Target sequence: MDAHHHHLLTLACEALDQTESCRETIERDGQTFTDRFGQPKERPEVSIMHNSRLAFARLVRELDLDFDGGSDTARPPALRSNRR

Starting binder sequence: SNHEAKSRRNYRILRFMLKRLVPILELLDTGKLSASTLEAMKETVEGFAADAEEIEAEIEAGDSDDEVIRLLAKLVRKLAKIIRKKIAKKMNQ

Modelled complex:
Amino acid sequence: MDAHHHHLLTLACEALDQTESCRETIERDGQTFTDRFGQPKERPEVSIMHNSRLAFARLVRELDLDFDGGSDTARPPALRSNRR
Amino acid sequence: SNHEAKSRRNYRILRFMLKRLVPILELLDTGKLSASTLEAMKETVEGFAADAEEIEAEIEAGDSDDEVIRLLAKLVRKLAKIIRKKIAKKMNQ
């Protein structure tokens, strides 16, 4: 169903945008900062970027990259699967 | 590094293409489109398809281990193919 695919594609674009934003912050400011007690802490952008990249990969797999074999063509009943 | 700079360039190009292809697909699936709009979409998508194929070949030949850019390149290529097919069908109606 194309509405579902459109939603997944929108989310995939958002995941890529967040990945890029986090990467820019990390490149500019580094992966760590020093807290008020002098201790190194990981920037939240490190985890957010990692999760955004995983989300993108999951969304692409969920989109089922076999679009050209499936959703935009009617299957001839005689040629196709026995039972879907 | 030179490898990282090339991967980042390709990532940005593929992301740009995806963000333009998604609205095109939505319009093709939901809207009534003039012949002139379909021609403009066709030109855009054909250009993207050619460039995406080149980038995907570069990624596969290169030393990138980044699964994200590989999945992105594959998504853009397949989406462009689907859109070209949909445009061709509408232009023959």

The target was the phage terminase small subunit from Rhizobium leguminosarum, and the binder was a 93-residue miniprotein. The site was largely helical. One target stretch offered His6, Leu9, Cys13 and Leu16, followed by the charged Asp17, Glu20, Arg23 and Glu27; another presented the nonpolar Phe56, Ala57 and Val60 between Arg53 and Arg61. The binder's first helix ran along the former stretch, while its third helix covered the latter and also reached the target's Leu9 and Leu16.

All structures and binding outcomes described here were computed, and none was measured. Each trial modified the baseline, meaning the best design up to that point, and was compared with it.

## Trial 1: position 19

Phenylalanine in place of Lys19, in the first helix, greatly reduced predicted binding. The lysine had rested against the target's Cys13 and formed a salt bridge with its Asp17. The variant could not be placed reliably on the target, perhaps because a bulky, uncharged ring could not replace that pairing.

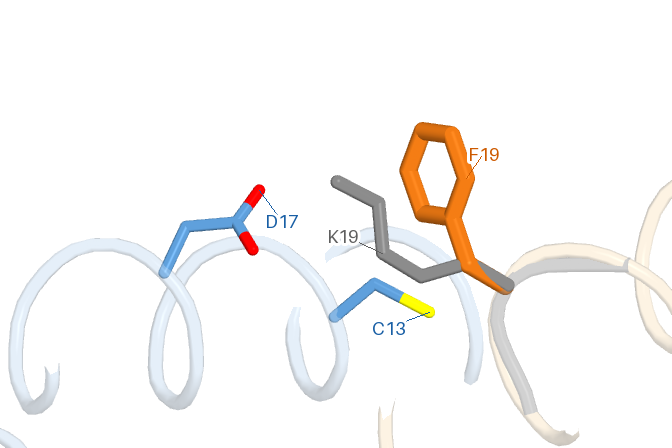
Phenylalanine in place of Lys19, overlaid on the baseline pose near target Cys13 and Asp17, with the old side chain gray, the new one orange and target residues blue. The close-ups each come from a single predicted structure, whose polar contacts are dashed; the text follows the consensus of the predictions, so the two can differ.

## Trial 2: positions 18, 25 and 75

The predicted effect of arginine in place of Leu18, glutamine in place of Leu25 and phenylalanine in place of Leu75 was a severe loss of engagement. On the target, Leu18 had touched Cys13, Leu25 had touched His6, and Leu75 had met Leu9, Leu63 and Leu65. No dependable complex emerged. Added polarity or added bulk could have disturbed this packing, but the substitutions could not be judged separately.

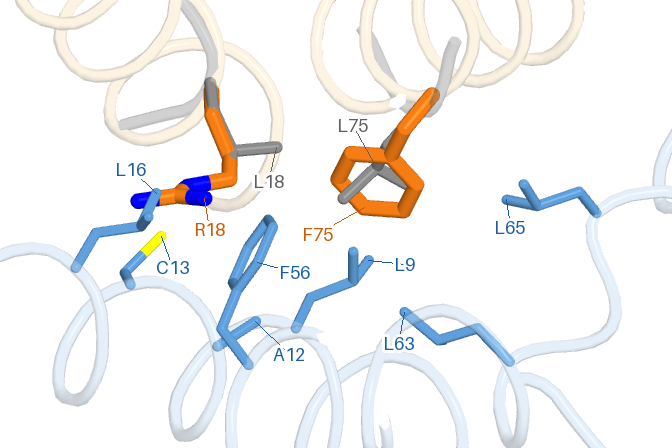
Phenylalanine and arginine in place of Leu75 and Leu18, overlaid on the baseline pose near target Leu9, Cys13, Leu63 and Leu65.

## Trial 3: position 68

Tryptophan in place of Val68, in the third helix, lowered predicted affinity. Valine had contacted the target's Arg53 and Phe56, whereas tryptophan kept only Arg53. The binder's Asp66 also lost its salt bridge to Arg53, and its Tyr11 lost packing against target Leu16, suggesting that the large ring unsettled its neighbours.

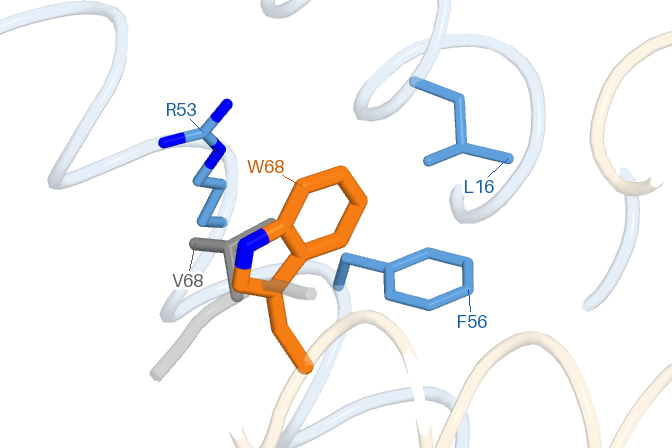
Tryptophan in place of Val68, with target Leu16, Arg53 and Phe56.

## Trial 4: position 22

The computed outcome for tryptophan in place of Val22 was strongly negative. This first-helix valine had sat against the target's Leu9, and the variant had no credible bound arrangement. The space between the helices was probably too tight for so large a side chain.

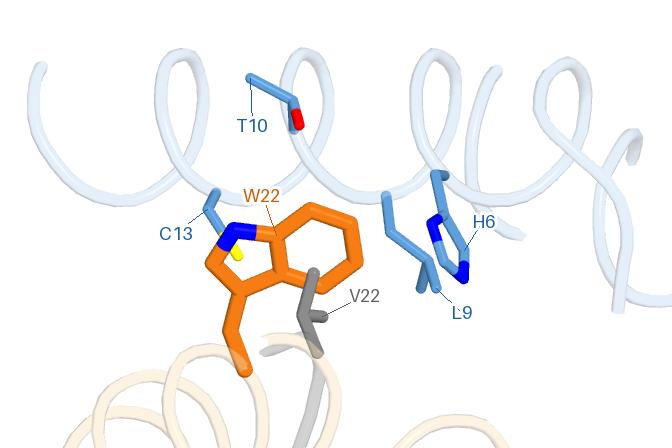
Tryptophan in place of Val22, with target His6, Leu9, Thr10 and Cys13.

## Trial 5: positions 19, 66 and 71

With leucine in place of Lys19, histidine in place of Asp66 and tyrosine in place of Leu71, the binder was predicted to hold the target far less firmly. Lys19 and the loop residue Asp66 had formed salt bridges with target Asp17 and Arg53, respectively, and Leu71 had covered target Ala57 and Val60. The binding mode became uncertain. Losing the charge at position 19 echoed the first trial, although either other substitution might have contributed.

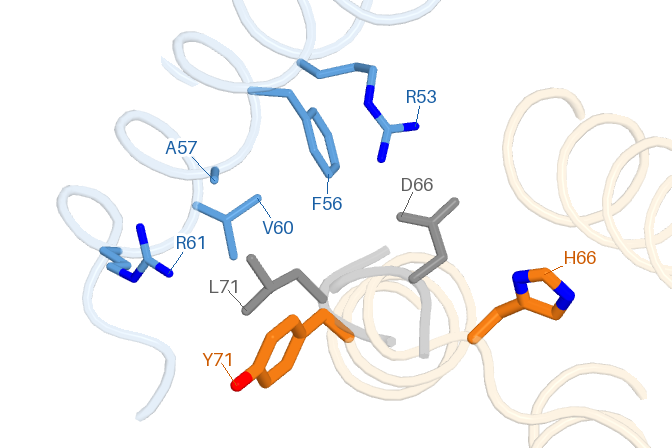
Tyrosine and histidine in place of Leu71 and Asp66, overlaid on the baseline pose near target Arg53, Ala57 and Val60.

## Trial 6: position 68

Serine in place of Val68 sharply reduced predicted binding. It formed a hydrogen bond to the target's Arg53 but gave up valine's packing against both that residue and Phe56. A new contact between binder Lys78 and target Phe67 did not compensate. Serine probably had too little hydrocarbon surface to fill the space.

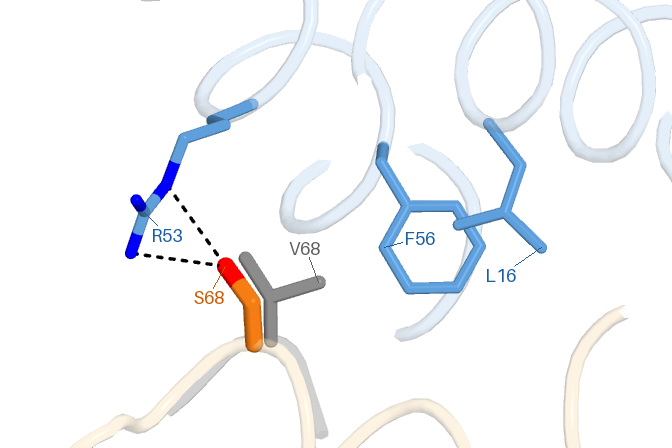
Serine in place of Val68, with target Leu16, Arg53 and Phe56.

## Trial 7: position 26

Isoleucine in place of Glu26 improved predicted engagement, and the variant became the baseline. Both side chains lay against the target's His6, but isoleucine presumably gave the ring a better nonpolar surface. The binder's Val22, Asp29 and Lys78 gained contacts with target Cys13, Met1 and Phe67, respectively, and its Arg8 no longer lay close to the like-charged target Arg23. The benefit may therefore have involved the wider fit.

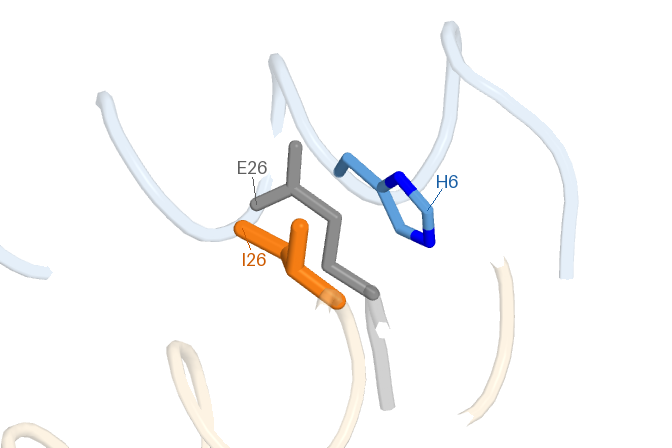
Isoleucine in place of Glu26, with target His6.

## Trial 8: position 17

Aspartate in place of Met17 was essentially neutral for predicted affinity, and the baseline was retained. Neither residue at this first-helix position made a lasting contact with the target, which probably explained the tolerance. Elsewhere, binder Tyr11 gained a hydrogen bond to the backbone of target Leu16 and contact with Thr19, while binder Leu75 and Lys78 lost interactions with target Val60 and Asp68.

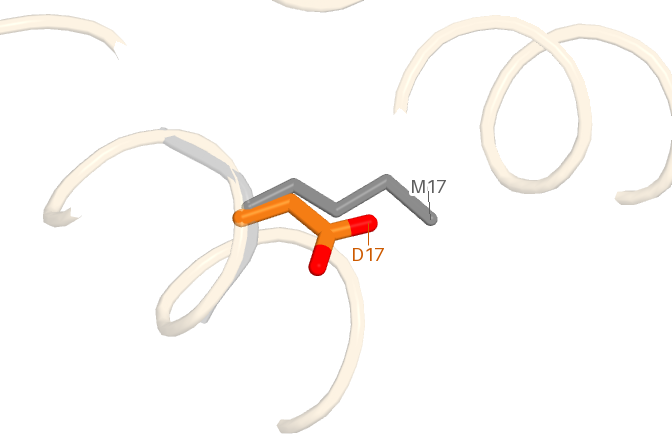
Aspartate in place of Met17, with no target residue near enough to be drawn.

## Trial 9: position 26

The computed result for lysine in place of Ile26 was weaker binding. Lysine preserved contact with the target's His6 and added a hydrogen bond to Thr10, but binder Asp29 lost its hydrogen bond to the backbone of target Met1. Isoleucine had now outperformed residues of both charges, suggesting that a compact nonpolar group suited this spot.

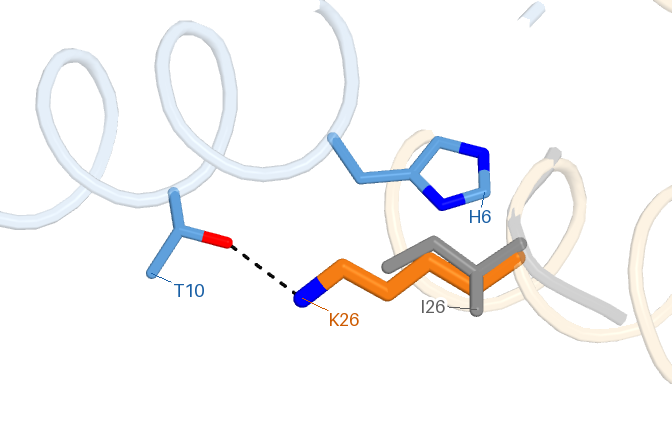
Lysine in place of Ile26, with target His6 and Thr10.

## Trial 10: positions 11, 31 and 74

With phenylalanine in place of Tyr11, glutamate in place of Gly31 and glutamine in place of Lys74, the modelled binder held the target more firmly, and all three were carried into the new baseline. Tyrosine had lain against the target's Leu16, whereas phenylalanine also reached Thr19 and Glu20. Position 31, in a loop, made no stable contact before or after, and Gln74 gave up lysine's salt bridge to target Asp64.

Binder Arg8 meanwhile gained a salt bridge to target Glu20 and settled against Arg23, despite their shared charge. Broader packing by the ring was a plausible cause of the improvement, but no substitution was tested alone.

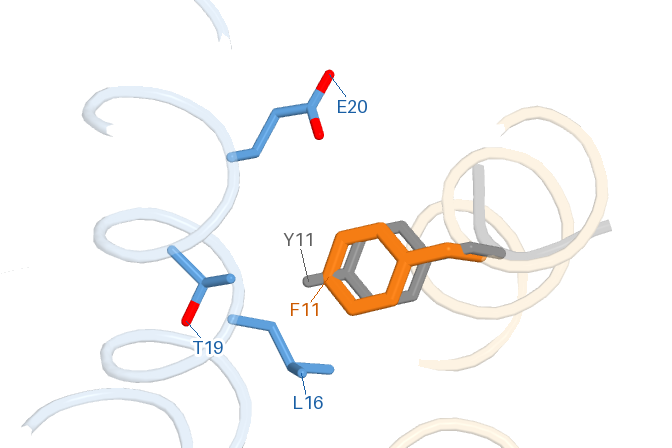
Phenylalanine in place of Tyr11, with target Leu16, Thr19 and Glu20.

## Trial 11: position 11

Lysine in place of Phe11 cut predicted binding drastically. The ring had spanned the target's Leu16, Thr19 and Glu20, and without it no trustworthy complex was obtained. Although lysine could in principle pair with Glu20, the patch seemed to require a broad nonpolar face.

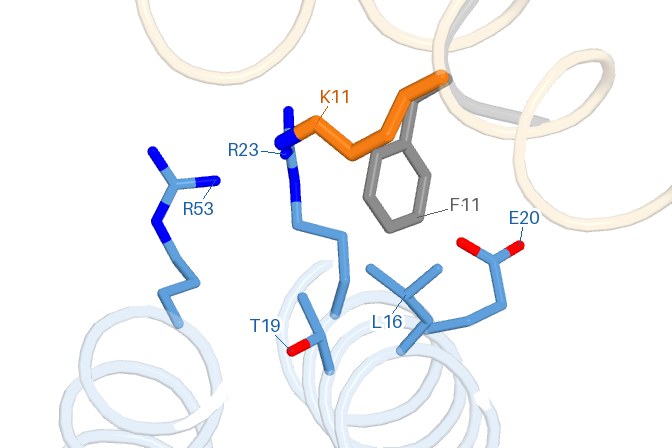
Lysine in place of Phe11, overlaid on the baseline pose near target Leu16, Thr19 and Glu20.

## Trial 12: position 79

Methionine in place of Leu79, in the third helix, had a strongly adverse effect on predicted engagement. It still touched the target's Leu9, as leucine had, but the binder changed position and its Arg8 lost the salt bridge to target Glu20. Leucine's branched shape may have helped seat the helix, though the local contacts did not explain so large a loss.

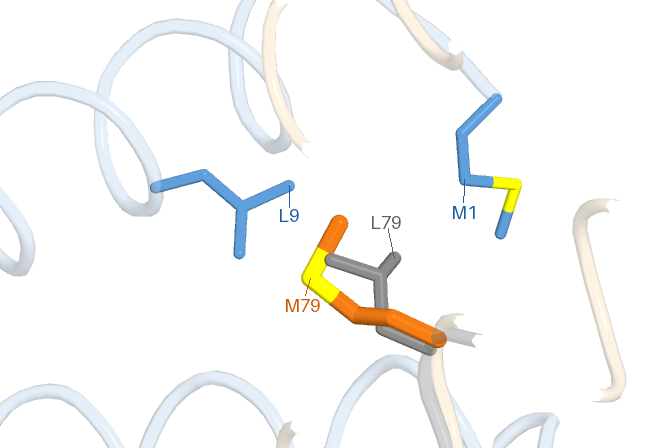
Methionine in place of Leu79, with target Met1 and Leu9.

## Trial 13: positions 29, 79 and 81

Tryptophan in place of Asp29, phenylalanine in place of Leu79 and methionine in place of Lys81 greatly lowered predicted affinity. Asp29 had nestled against the target's Met1 and His6, hydrogen bonding to the backbone of the former and to the histidine. Leu79 had met target Leu9, while Lys81 had no persistent partner in this baseline. The variant's placement was unresolved, possibly through lost hydrogen bonds, crowding or both.

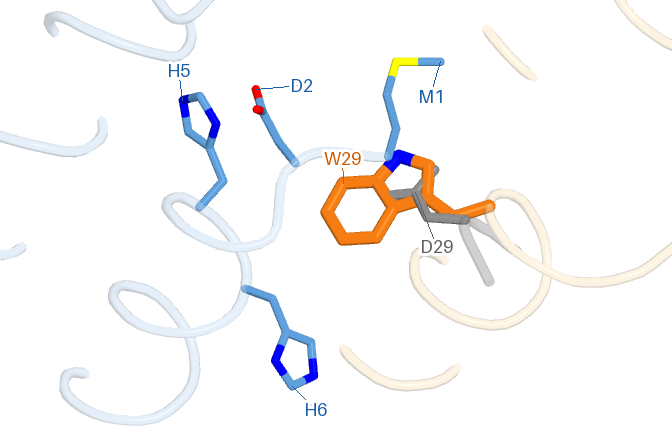
Tryptophan in place of Asp29, with target Met1, Asp2, His5 and His6.

## Trial 14: positions 12, 25 and 75

For lysine in place of Arg12, isoleucine in place of Leu25 and aspartate in place of Leu75, the computed outcome was far poorer binding. On the target, Arg12 had paired with Glu20, Leu25 had contacted Met1 and His6, and Leu75 had contacted Leu9 and Phe56. No convincing complex was found. Placing a charge among nonpolar residues at position 75 seemed the likeliest cause, although the two conservative substitutions could not be excluded.

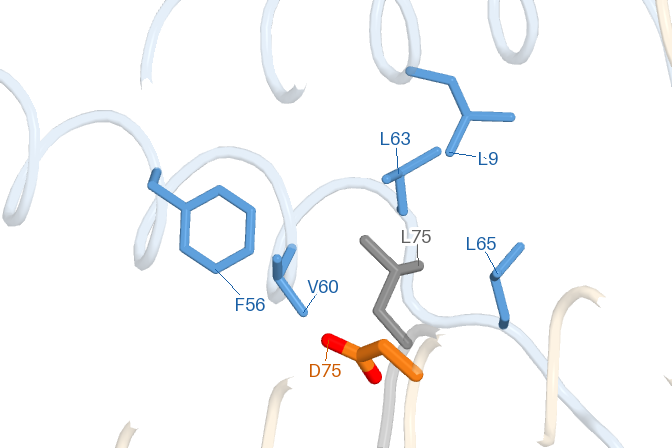
Aspartate in place of Leu75, overlaid on the baseline pose near target Leu9, Phe56 and Val60.

## Trial 15: positions 11, 81 and 85

With methionine in place of Phe11 and arginine in place of both Lys81 and Lys85, the binder was expected to hold the target less firmly. Methionine only grazed the target's Glu20 and lost the ring's contacts with Leu16 and Thr19. Binder Arg8 and Arg12 also lost their salt bridges to Glu20. Positions 81 and 85 had no lasting target partners before or after, which pointed to the missing ring without isolating it.

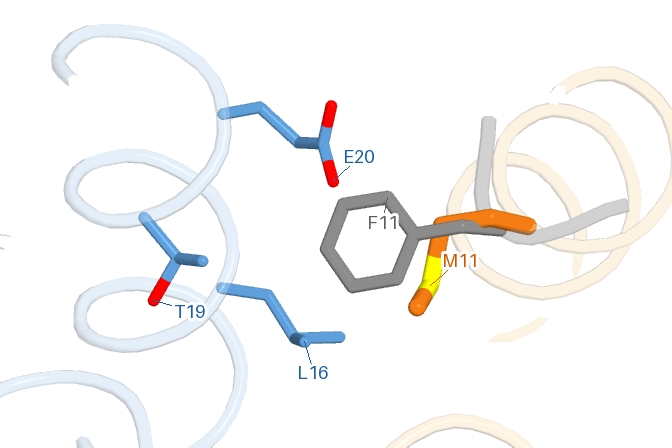
Methionine in place of Phe11, with target Leu16, Thr19 and Glu20.

## Trial 16: position 78

Isoleucine in place of Lys78 greatly weakened predicted binding. Both residues touched the target's Phe67, but the variant sat differently, and binder Arg15 and Leu25 lost packing against target Asp17 and His6. Lysine's long, flexible chain may have fitted this edge of the third helix better than a branched one.

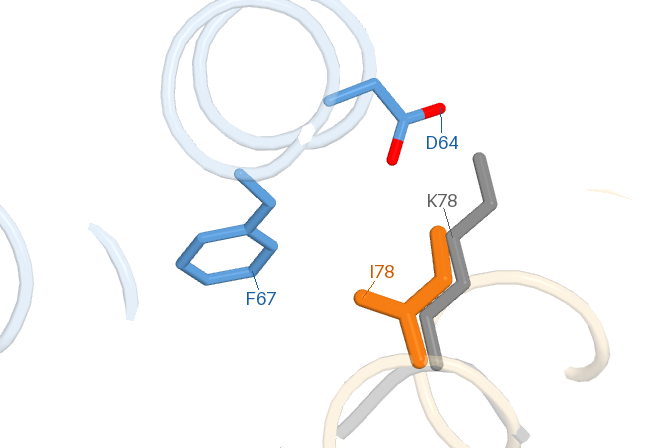
Isoleucine in place of Lys78, with the earlier binder overlaid on the new pose near target Asp64 and Phe67.

## Trial 17: positions 67, 71 and 79

Predicted engagement fell steeply with proline in place of Glu67, phenylalanine in place of Leu71 and isoleucine in place of Leu79. Glu67 had formed a salt bridge with the target's Arg61, and the leucines had covered its Ala57, Val60 and Leu9. The variant could not be positioned with confidence. Proline removed a charge while the other substitutions reshaped the third helix's packing face, and any of these could have mattered.

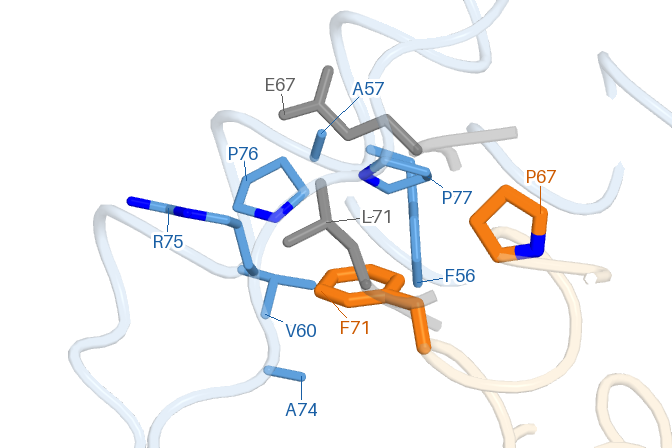
Phenylalanine and proline in place of Leu71 and Glu67, with target Phe56, Ala57 and Val60.

## Trial 18: position 68

Glutamate in place of Val68 left predicted affinity about the same, and it was not carried forward. It preserved valine's packing against the target's Arg53 and Phe56, which neither serine nor tryptophan had fully done, and added salt bridges to target Arg23 and Arg53. The cost of partly burying a charge may have offset these new pairings.

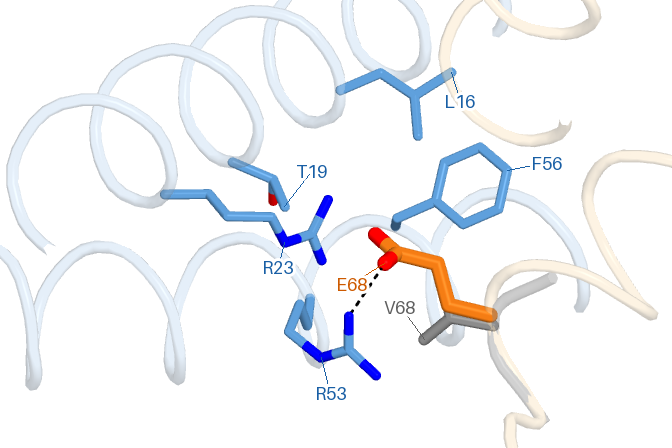
Glutamate in place of Val68, with target Arg23, Arg53 and Phe56.

## The final design and the target's preferences

The best design was the baseline established in trial 10: SNHEAKSRRNFRILRFMLKRLVPILILLDTEKLSASTLEAMKETVEGFAADAEEIEAEIEAGDSDDEVIRLLAQLVRKLAKIIRKKIAKKMNQ

It carried phenylalanine in place of Tyr11, isoleucine in place of Glu26, glutamate in place of Gly31 and glutamine in place of Lys74. Its predicted binding was far better than that of the starting design, and its interface was modelled with confidence.

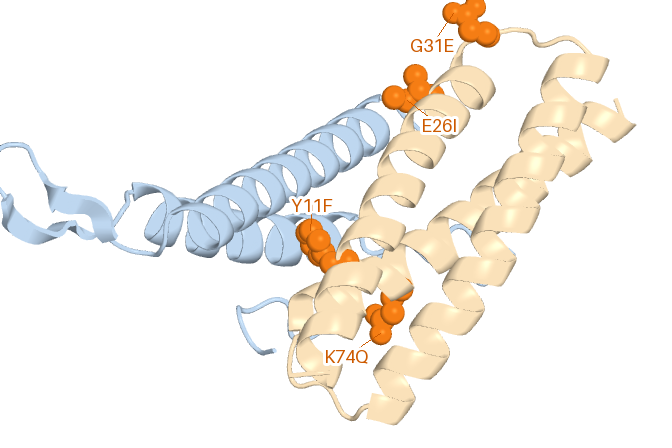
The final complex, with the target pale blue, the binder pale orange and the side chains that differ from the start shown as orange spheres.

The predictions favored a closely fitted nonpolar core. This comprised an aromatic ring at binder position 11 over target Leu16 and Thr19, valine at 22 against Leu9 and Cys13, isoleucine at 26 against His6, and leucines at 18, 25, 71, 72, 75 and 79. Position 68 did best with a medium-sized side chain, valine or glutamate, that touched both Arg53 and Phe56 of the target.

Around this core, the favored design matched the target's charges. Binder Arg8, Arg12, Arg15 and Lys19 faced target Asp17, Glu20 and Glu27, while binder Asp66 and Glu67 paired with target Arg53 and Arg61. Binder Asp29 hydrogen bonded to target Met1 and His6, and Lys78 lay against target Phe67. Many of these positions, like most of the leucines, were varied only in combination or not at all, so their individual importance remained uncertain.

The predictions argued against large rings at positions 19, 22 and 68, lysine at 11 or 26, and even the modest changes to methionine at 79 or isoleucine at 78. They also disfavored giving up a good fit for an extra hydrogen bond, as happened with serine at 68.